The target is the bleomycin resistance protein from Leeuwenhoekiella: MSASNTDYLAQIIPILPVKDVLEALEFYIKKLGFELVFIDEERQPRYAGIRRNNIALHLQWHEASEWEQDKNRPMLRIQVQGIENLYKKYQLMGVFHNHTSLEEKPWGTLEFAFYDPFKNGLIFYAEA

The starting binder is a nanobody, numbered sequentially along its chain: QVQLQESGGGLVQAGGSLRLSCAASGTIPGLYVMGWYRQAPGKEREFVAAIILKDIITYADSVKGRFTISRDNAKNTVYLQMNSLKPEDTAVYYCAVRLVRGRSERRYYYWGQGTQVTVSS

Structure prediction before any mutation:
């Protein structure tokens, strides 16, 4: 058997639209435990990278006119180890909506979900 | 080249306090984060606290509420006030500068030499 294949897809990094990159960094770092990886400039950044464990996200500034209520925003499904502990942490951080709860789903996962301040959807799940 | 000089470590009883200082000198190319890490014997170096950009402050869960990071803007100096110290806080504490400019996923650190903190029970 020969294994000479030298190309493969190694990673995907979602790019999330945000109204304000500094505000997004505040949320993702302080509330969700991400760390800053890079940022294009300090005073009025338009692009930044963040990471928590193996999950990397980029944050891209979008101008104010896009924040009217008619734009679709990304939805991410993020697989988690230790989902009950993560749920408790985020609950304490006050990031949930009124109806957010840790629920078993008909397709065999345990999940909870909420939106970031910019309407990007974050679904955290684990196999039940 | 950046040089980092830590001070303030030592021996302290459980429940006590220490204040660590880290002065950065030399030229730092681009944007950066200053913070503190620690390493206990036989364990991996772990994050403690950082000041990101101007005023975003983050802490490891194990030190929240007990440790406070601050900065003297005029002196390029970062402090770590450590209160309510526990024996499990015993470690070598390292000051670090991490470059964050650009769009690179690479992480490049400048490290201090470390300062020993020992908390006796």
């Amino acid at each position: 058997m020969s294994a000479s294949n030298t190309d493969y897809l190694a990673q995907i990094i979602p790019i999330l639209p945000v109204k304000d990159v500094l505000e997004a960094l505040e949320f993702y770092i302080k509330k969700l435990g991400f760390e800053l990886v890079f940022i294009d400039e300090e005073r009025q950044p338009r692009y930044a990278g963040i990471r928590r464990n193996n999950i990397a996200l980029h944050l891209q500034w979008h101008e104010a006119s896009e924040w009217e209520q008619d734009k679709n925003r990304p939805m991410l499904r993020i697989q988690v180890q230790g989902i009950e502990n993560l749920y408790k942490k985020y609950q304490l951080m006050g990031v949930f909506h009124n109806h957010t709860s840790l629920e078993e789903k008909p397709w065999g996962t345990l999940e909870f979900a909420f939106y970031d301040p910019f309407k990007n959807g974050l679904i955290f799940y684990a196999e039940a | 080249q950046v040089q980092l000089q830590e001070s303030g470590g030592g021996l302290v009883q459980a429940g006590g306090s220490l204040r660590l200082s880290c002065a950065a000198s030399g030229t730092i190319p681009g944007l950066y984060v200053m913070g503190w890490y620690r390493q206990a014997p036989g364990k991996e170096r772990e994050f403690v606290a950082a000041i990101i950009l101007k005023d975003i402050i983050t802490y490891a869960d194990s030190v929240k509420g007990r440790f406070t990071i601050s900065r003297d803007n005029a002196k390029n100096t970062v402090y770590l006030q450590m209160n309510s110290l526990k024996p499990e806080d015993t470690a070598v504490y390292y000051c670090a500068v991490r470059l964050v400019r650009g769009r690179s996923e690479r992480r490049y650190y400048y490290w201090g030499q470390g300062t020993q903190v020992t908390v006796s029970s």

Nothing here is measured experimentally; all structures and binding effects are computational predictions.

Does mutating the binder's glutamate 105 to leucine help or harm binding? It harms predicted binding, so the starting design remains the current lead. Glu105, in the CDR3 loop, forms a salt bridge with the target's Arg51 and a hydrogen bond with its His58. Leucine can make neither, which may be why the variant has no reliable bound pose.

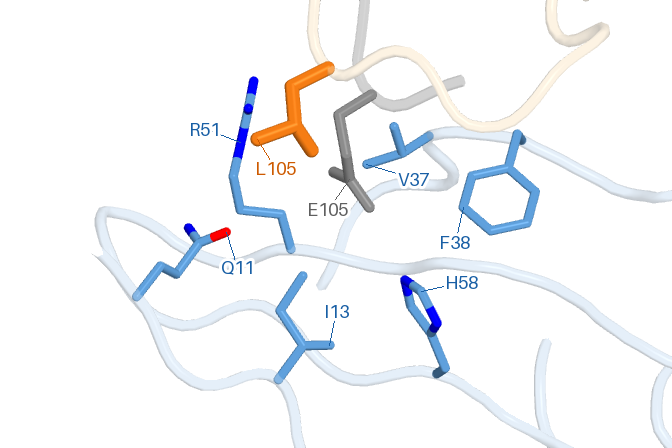
Glutamate 105 to leucine, with the old side chain in gray, the new one in orange and target residues, including Arg51 and His58, in blue. Throughout, dashed lines are the polar contacts of just the one model drawn; the text follows the consensus of the predictions, so the two can differ.

What does changing arginine 98 to lysine and arginine 107 to glutamine do to binding? It strengthens predicted binding, and this CDR3 pair joins the current lead. Lys98 keeps the hydrogen bond to the target's Leu36 backbone and adds a salt bridge to its Glu35. Gln107 replaces arginine's salt bridge to Glu35 with a hydrogen bond and removes a positive charge near the target's Arg51. Elsewhere, binder Ile56 gains contact with target Ile29. Better charge placement is a plausible reason, though neither mutation is tested alone.

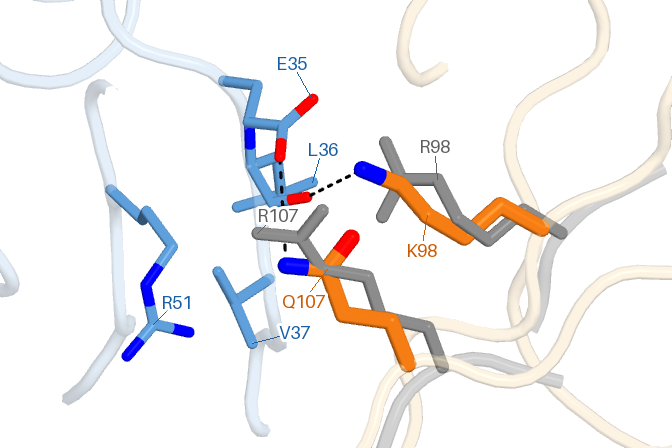
Arginine 98 to lysine and arginine 107 to glutamine, near target Glu35, Leu36 and Arg51.

What are isoleucine 56 to glutamine and valine 100 to tryptophan likely to do to binding? They are predicted to diminish it sharply. In CDR2, Ile56 rests against the target's helix at Leu25, Glu26, Ile29 and Lys30. In CDR3, Val100 lies against the target's strand at Leu36 and Val37, with a backbone hydrogen bond to Ile39. The variant cannot be placed with confidence, perhaps because of added polarity at one site or bulk at the other.

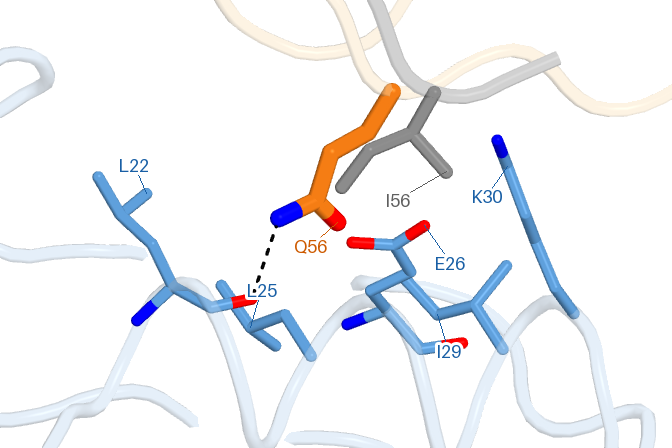
Isoleucine 56 to glutamine, beside target Leu25, Glu26, Ile29 and Lys30.

Would changing isoleucine 57 to leucine make binding weaker or stronger? Probably neither: the predictions are roughly equal, and Ile57 stays. Either side chain at this CDR2 position only grazes the target's Lys30, so there seems little to gain or lose.

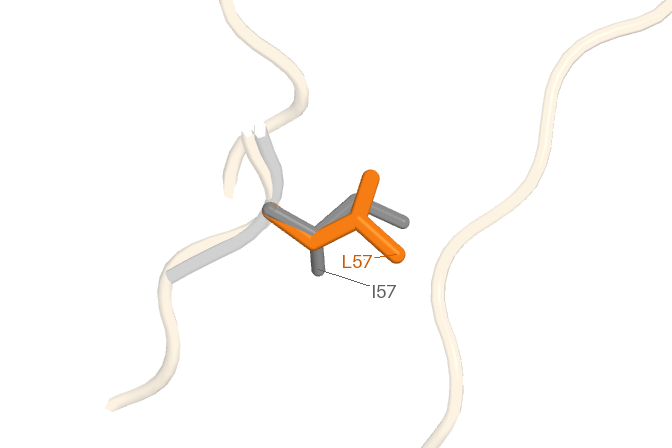
Isoleucine 57 to leucine, with no target residue close enough to draw.

If the binder carried glycine 102 to glutamate and glutamine 107 to glycine, would binding get stronger? No, it is predicted to weaken greatly. No convincing pose emerges for this CDR3 pair. Gly102 sits lightly against the target's Phe38 and Ile39, where glutamate may fit poorly, while glycine at 107 lacks the side chain that hydrogen-bonds to the target's Glu35.

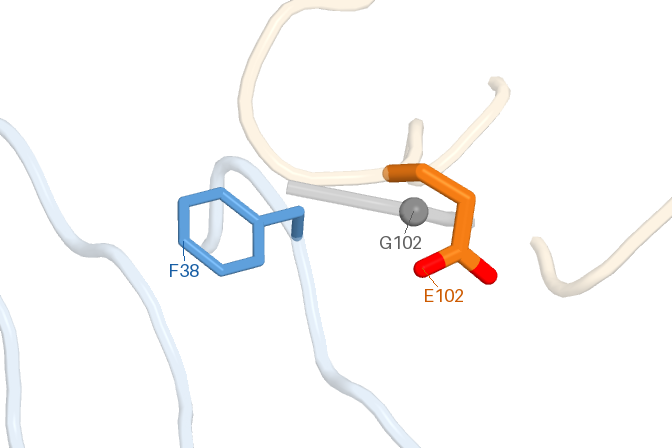
Glycine 102 to glutamate, beside target Phe38.

Is a variant with leucine 53 to tyrosine and tyrosine 109 to arginine worse at binding than the current lead? Yes, it is predicted to be worse. In CDR2, Tyr53 keeps leucine's contact with the target's Ile39, reaches its Leu22 and Glu42, and hydrogen-bonds to the Glu42 backbone. Position 109, in CDR3, only brushes the target's Glu35 either way. These contacts do not explain the decline.

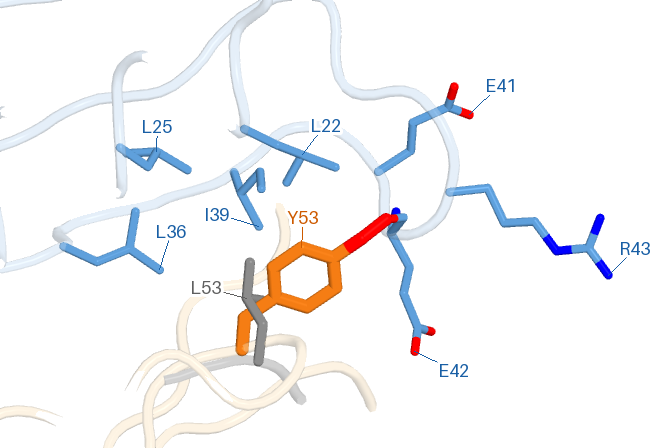
Leucine 53 to tyrosine, among target Leu22, Ile39 and Glu42.

Do threonine 58 to glutamate and valine 100 to tyrosine help or harm binding? They harm it badly in the prediction, leaving no dependable pose. Thr58, in CDR2, skims the target's Ile29, a hydrophobic neighbor unlikely to welcome a charge. An aromatic ring at 100 may also be too large for valine's place on the target strand, but the trial cannot separate these effects.

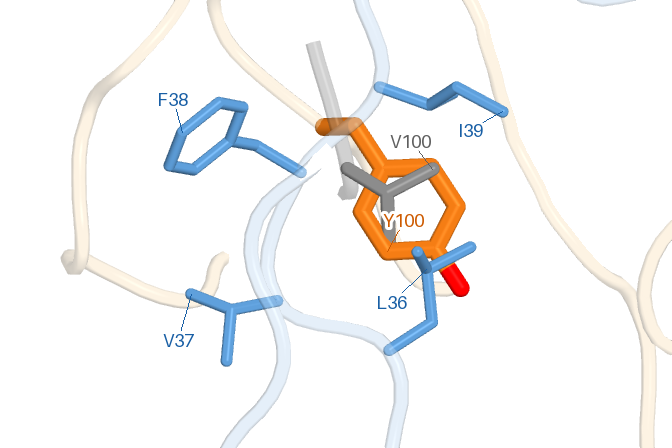
Valine 100 to tyrosine, along target Leu36, Val37, Phe38 and Ile39.

What happens to binding with isoleucine 56 to asparagine and threonine 58 to isoleucine? Predicted binding weakens greatly. Asn56 touches and hydrogen-bonds to the target's Lys30 but gives up Leu25, Glu26 and Ile29, and binder Ile52 loses target Leu36. Ile58 now rests on target Ile29 and binder Leu53 reaches target Glu42, but these gains apparently cannot replace the lost hydrophobic packing.

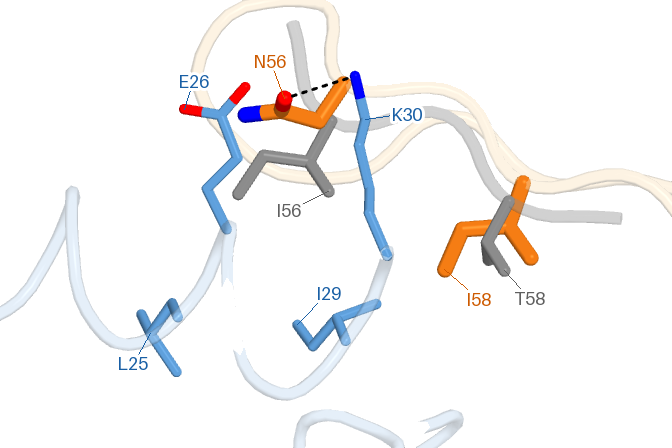
Isoleucine 56 to asparagine and threonine 58 to isoleucine, beside target Leu25, Glu26, Ile29 and Lys30.

What is valine 100 to isoleucine likely to do? Likely nothing to predicted binding, so Val100 stays. Isoleucine extends the packing from the target's Leu36 and Val37 to Phe38 and Ile39, but loses the backbone hydrogen bond to Ile39. Binder Leu53 also gains target Leu36 while binder Ile56 loses target Ile29. The exchanges seem to cancel.

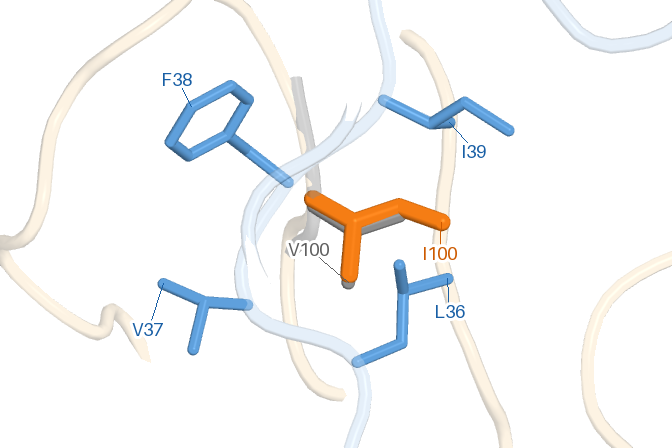
Valine 100 to isoleucine, along target Leu36 through Ile39.

Would the lysine 98 to tyrosine variant bind more weakly than the current lead, or more strongly? Far more weakly, according to the prediction. Lys98 engages both the target's Glu35 side chain and its Leu36 backbone. A rigid, uncharged ring is unlikely to do both jobs, which may explain why no credible pose is found.

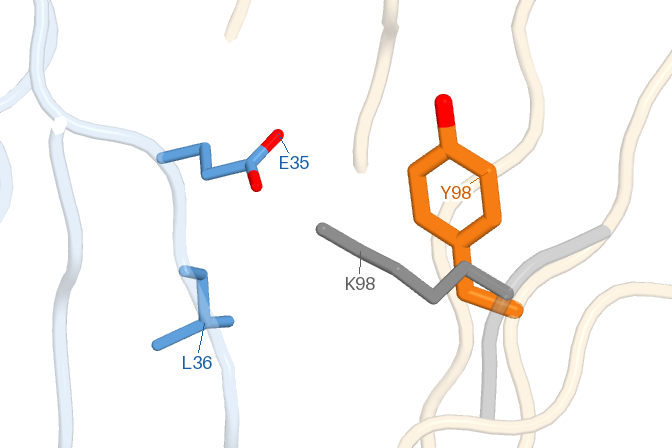
Lysine 98 to tyrosine, laid onto the earlier design's pose beside target Glu35 and Leu36.

With lysine 54 to serine and threonine 58 to asparagine, would binding get stronger? No, it is expected to stay about the same, and neither CDR2 mutation is kept. Ser54 removes a positive charge near the target's Arg43 and just reaches its Glu42. Asn58 settles against the target's Ile29, but binder Ile56 loses that same contact, possibly offsetting any benefit.

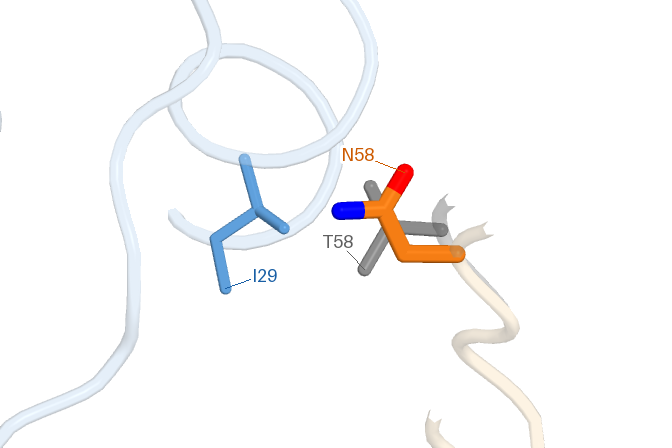
Threonine 58 to asparagine, beside target Ile29.

Is the glutamate 105 to tyrosine variant a worse binder than the current lead? Yes, its computed binding is worse. Tyrosine keeps contact with the target's Ile13 and adds Val37, Phe38 and Ala56, but forfeits the Arg51 salt bridge and His58 hydrogen bond. Binder Ile56 also loses target Ile29. Together with the leucine trial, this suggests that polar partners matter more here than extra hydrophobic surface.

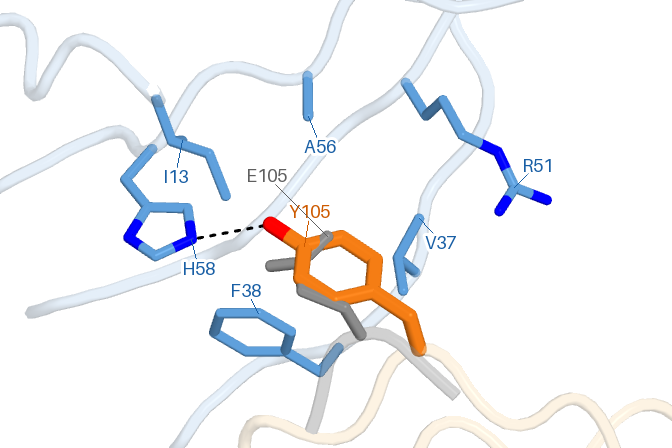
Glutamate 105 to tyrosine, among target Ile13, Phe38, Arg51 and His58.

Do leucine 31 to phenylalanine and glycine 102 to tyrosine help or harm? They do severe harm to predicted binding. Leu31, in CDR1, leans on the target's Glu41, while Gly102 skirts its Phe38 and Ile39. Either new ring could crowd this stretch, though without a trustworthy pose that remains a guess.

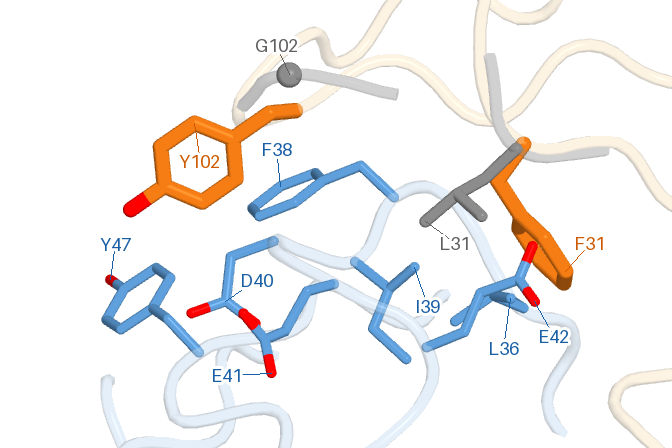
Leucine 31 to phenylalanine and glycine 102 to tyrosine, around target Phe38 through Glu42.

What does arginine 101 to glutamine do to binding? It strengthens modelled binding and enters the current lead. Arg101, in CDR3, hardly engages the target's Phe38 and Ile39, whereas Gln101 hydrogen-bonds to its Asp40 backbone. Binder Gly102 gains a backbone hydrogen bond to target Ile39, and binder Leu53 reaches target Leu36, although binder Ile56 loses target Ile29. The shorter, neutral side chain may let CDR3 lie more closely along the strand.

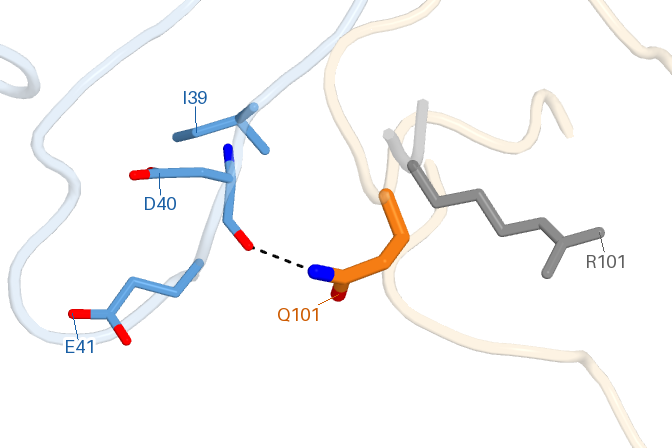
Arginine 101 to glutamine, beside target Ile39, Asp40 and Glu41.

What are leucine 31 to proline and isoleucine 56 to leucine likely to do to binding? They are predicted to enhance it, and both are carried forward. Pro31 keeps the target's Glu42 and trades Glu41 for hydrophobic Ile39. Leu56 keeps the target's Glu26 and Lys30 and trades Leu25 for Ile29. The binder's Leu53 and Val100 also gain target Glu42 and Phe38, respectively. This suggests a snugger overall fit, with the credit belonging to the pair.

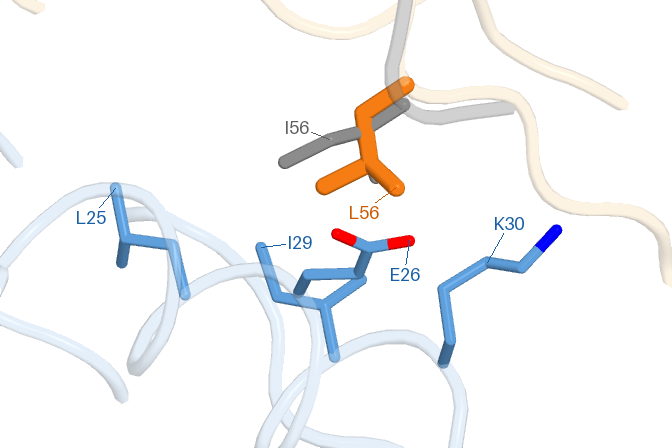
Isoleucine 56 to leucine, against target Leu25, Glu26, Ile29 and Lys30.

Would glycine 102 to valine plus arginine 103 to isoleucine give weaker or stronger binding? Much weaker, by the prediction. Val102 loses the backbone hydrogen bond to the target's Ile39 and merely brushes Phe38. Ile103 keeps target Phe38 but loses Tyr47 and arginine's salt bridge with Asp40. Binder Gln101 lets go of Asp40 too, so the pair appears to undo CDR3's polar network here.

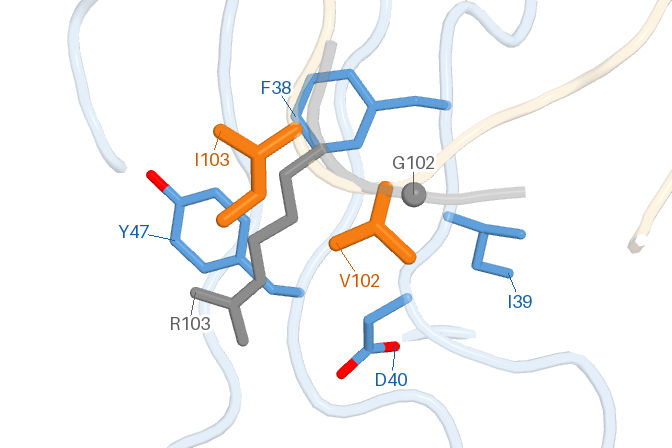
Glycine 102 to valine and arginine 103 to isoleucine, near target Phe38, Ile39, Asp40 and Tyr47.

If the binder carried leucine 53 to isoleucine, would binding get stronger? No, predicted binding falls steeply. Leu53 contacts the target's Leu36, Ile39 and Glu42, whereas Ile53 meets only Leu22. Binder Leu56 shifts from target Ile29 to Leu25, and the binder's Gln101 and Gly102 lose their hydrogen bonds to the target. Moving the side chain's branch closer to the backbone seems enough to disturb a neighboring loop.

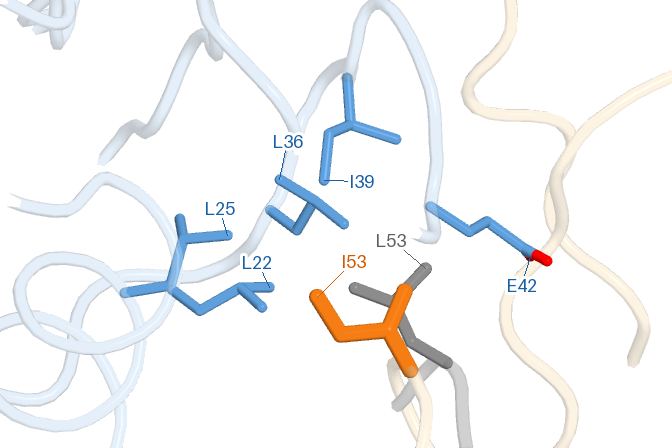
Leucine 53 to isoleucine, among target Leu22, Leu36, Ile39 and Glu42.

Is the proline 31 to lysine variant worse at binding than the current lead? Yes, it is predicted to be worse. Lysine adds the target's Asp40 and Glu41 to proline's contacts and hydrogen-bonds to the Asp40 backbone. However, binder Gln101 loses its own bond to that backbone, and binder Leu53 loses target Leu36 and Glu42. Even with binder Leu56 gaining target Leu25, the losses seem to dominate.

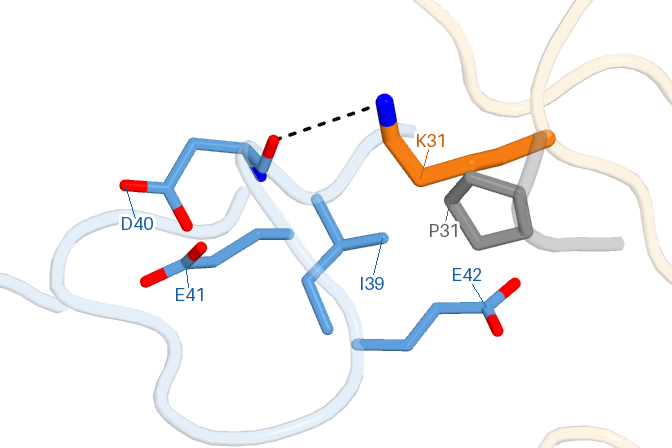
Proline 31 to lysine, beside target Ile39 through Glu42.

The best design overall carries leucine 31 to proline, isoleucine 56 to leucine, arginine 98 to lysine, arginine 101 to glutamine and arginine 107 to glutamine. It is predicted to bind far better than the start, with moderate confidence in the modelled interface.

Its sequence is: QVQLQESGGGLVQAGGSLRLSCAASGTIPGPYVMGWYRQAPGKEREFVAAIILKDLITYADSVKGRFTISRDNAKNTVYLQMNSLKPEDTAVYYCAVKLVQGRSERQYYYWGQGTQVTVSS

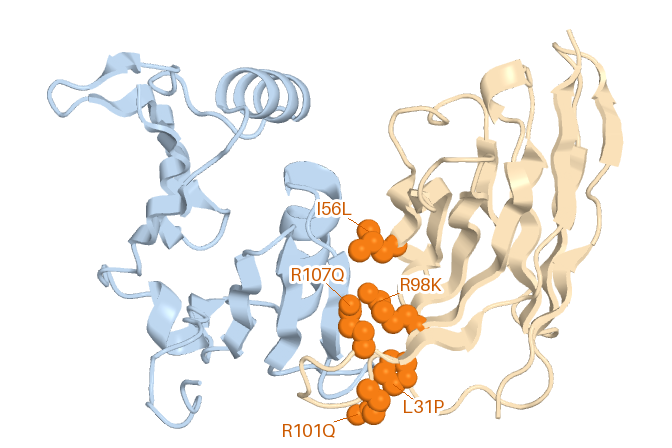
The final complex, with the target in pale blue, the binder in pale orange and the mutated side chains as orange spheres.

For this target, the predictions favor a CDR3 that follows the strand from Glu35 to Ile39 and hydrogen-bonds to its backbone. On the binder, that means lysine at 98, a compact hydrophobic residue such as valine or isoleucine at 100, glutamine at 101 and glycine at 102. They also favor Arg103 against the target's Phe38, Tyr47 and Asp40, neutral Gln107 alongside Lys98, and Glu105, which keeps its bond to target His58 in the final model, though not its Arg51 salt bridge. The binder's Pro31, Ile52, Leu53 and Leu56 supply nonpolar packing around the target's Ile29, Leu36 and Ile39, with leucine's exact shape mattering at 53.

The predictions argue against tyrosine at binder position 98, leucine or tyrosine at 105, isoleucine at 53 and lysine at 31. Polar residues at 56, aromatic rings at 100 and replacements for Gly102 also look risky, though that evidence comes only from paired mutations. Above all, they favor preserving the backbone hydrogen bonds and the packing around them over adding contacts at any one residue.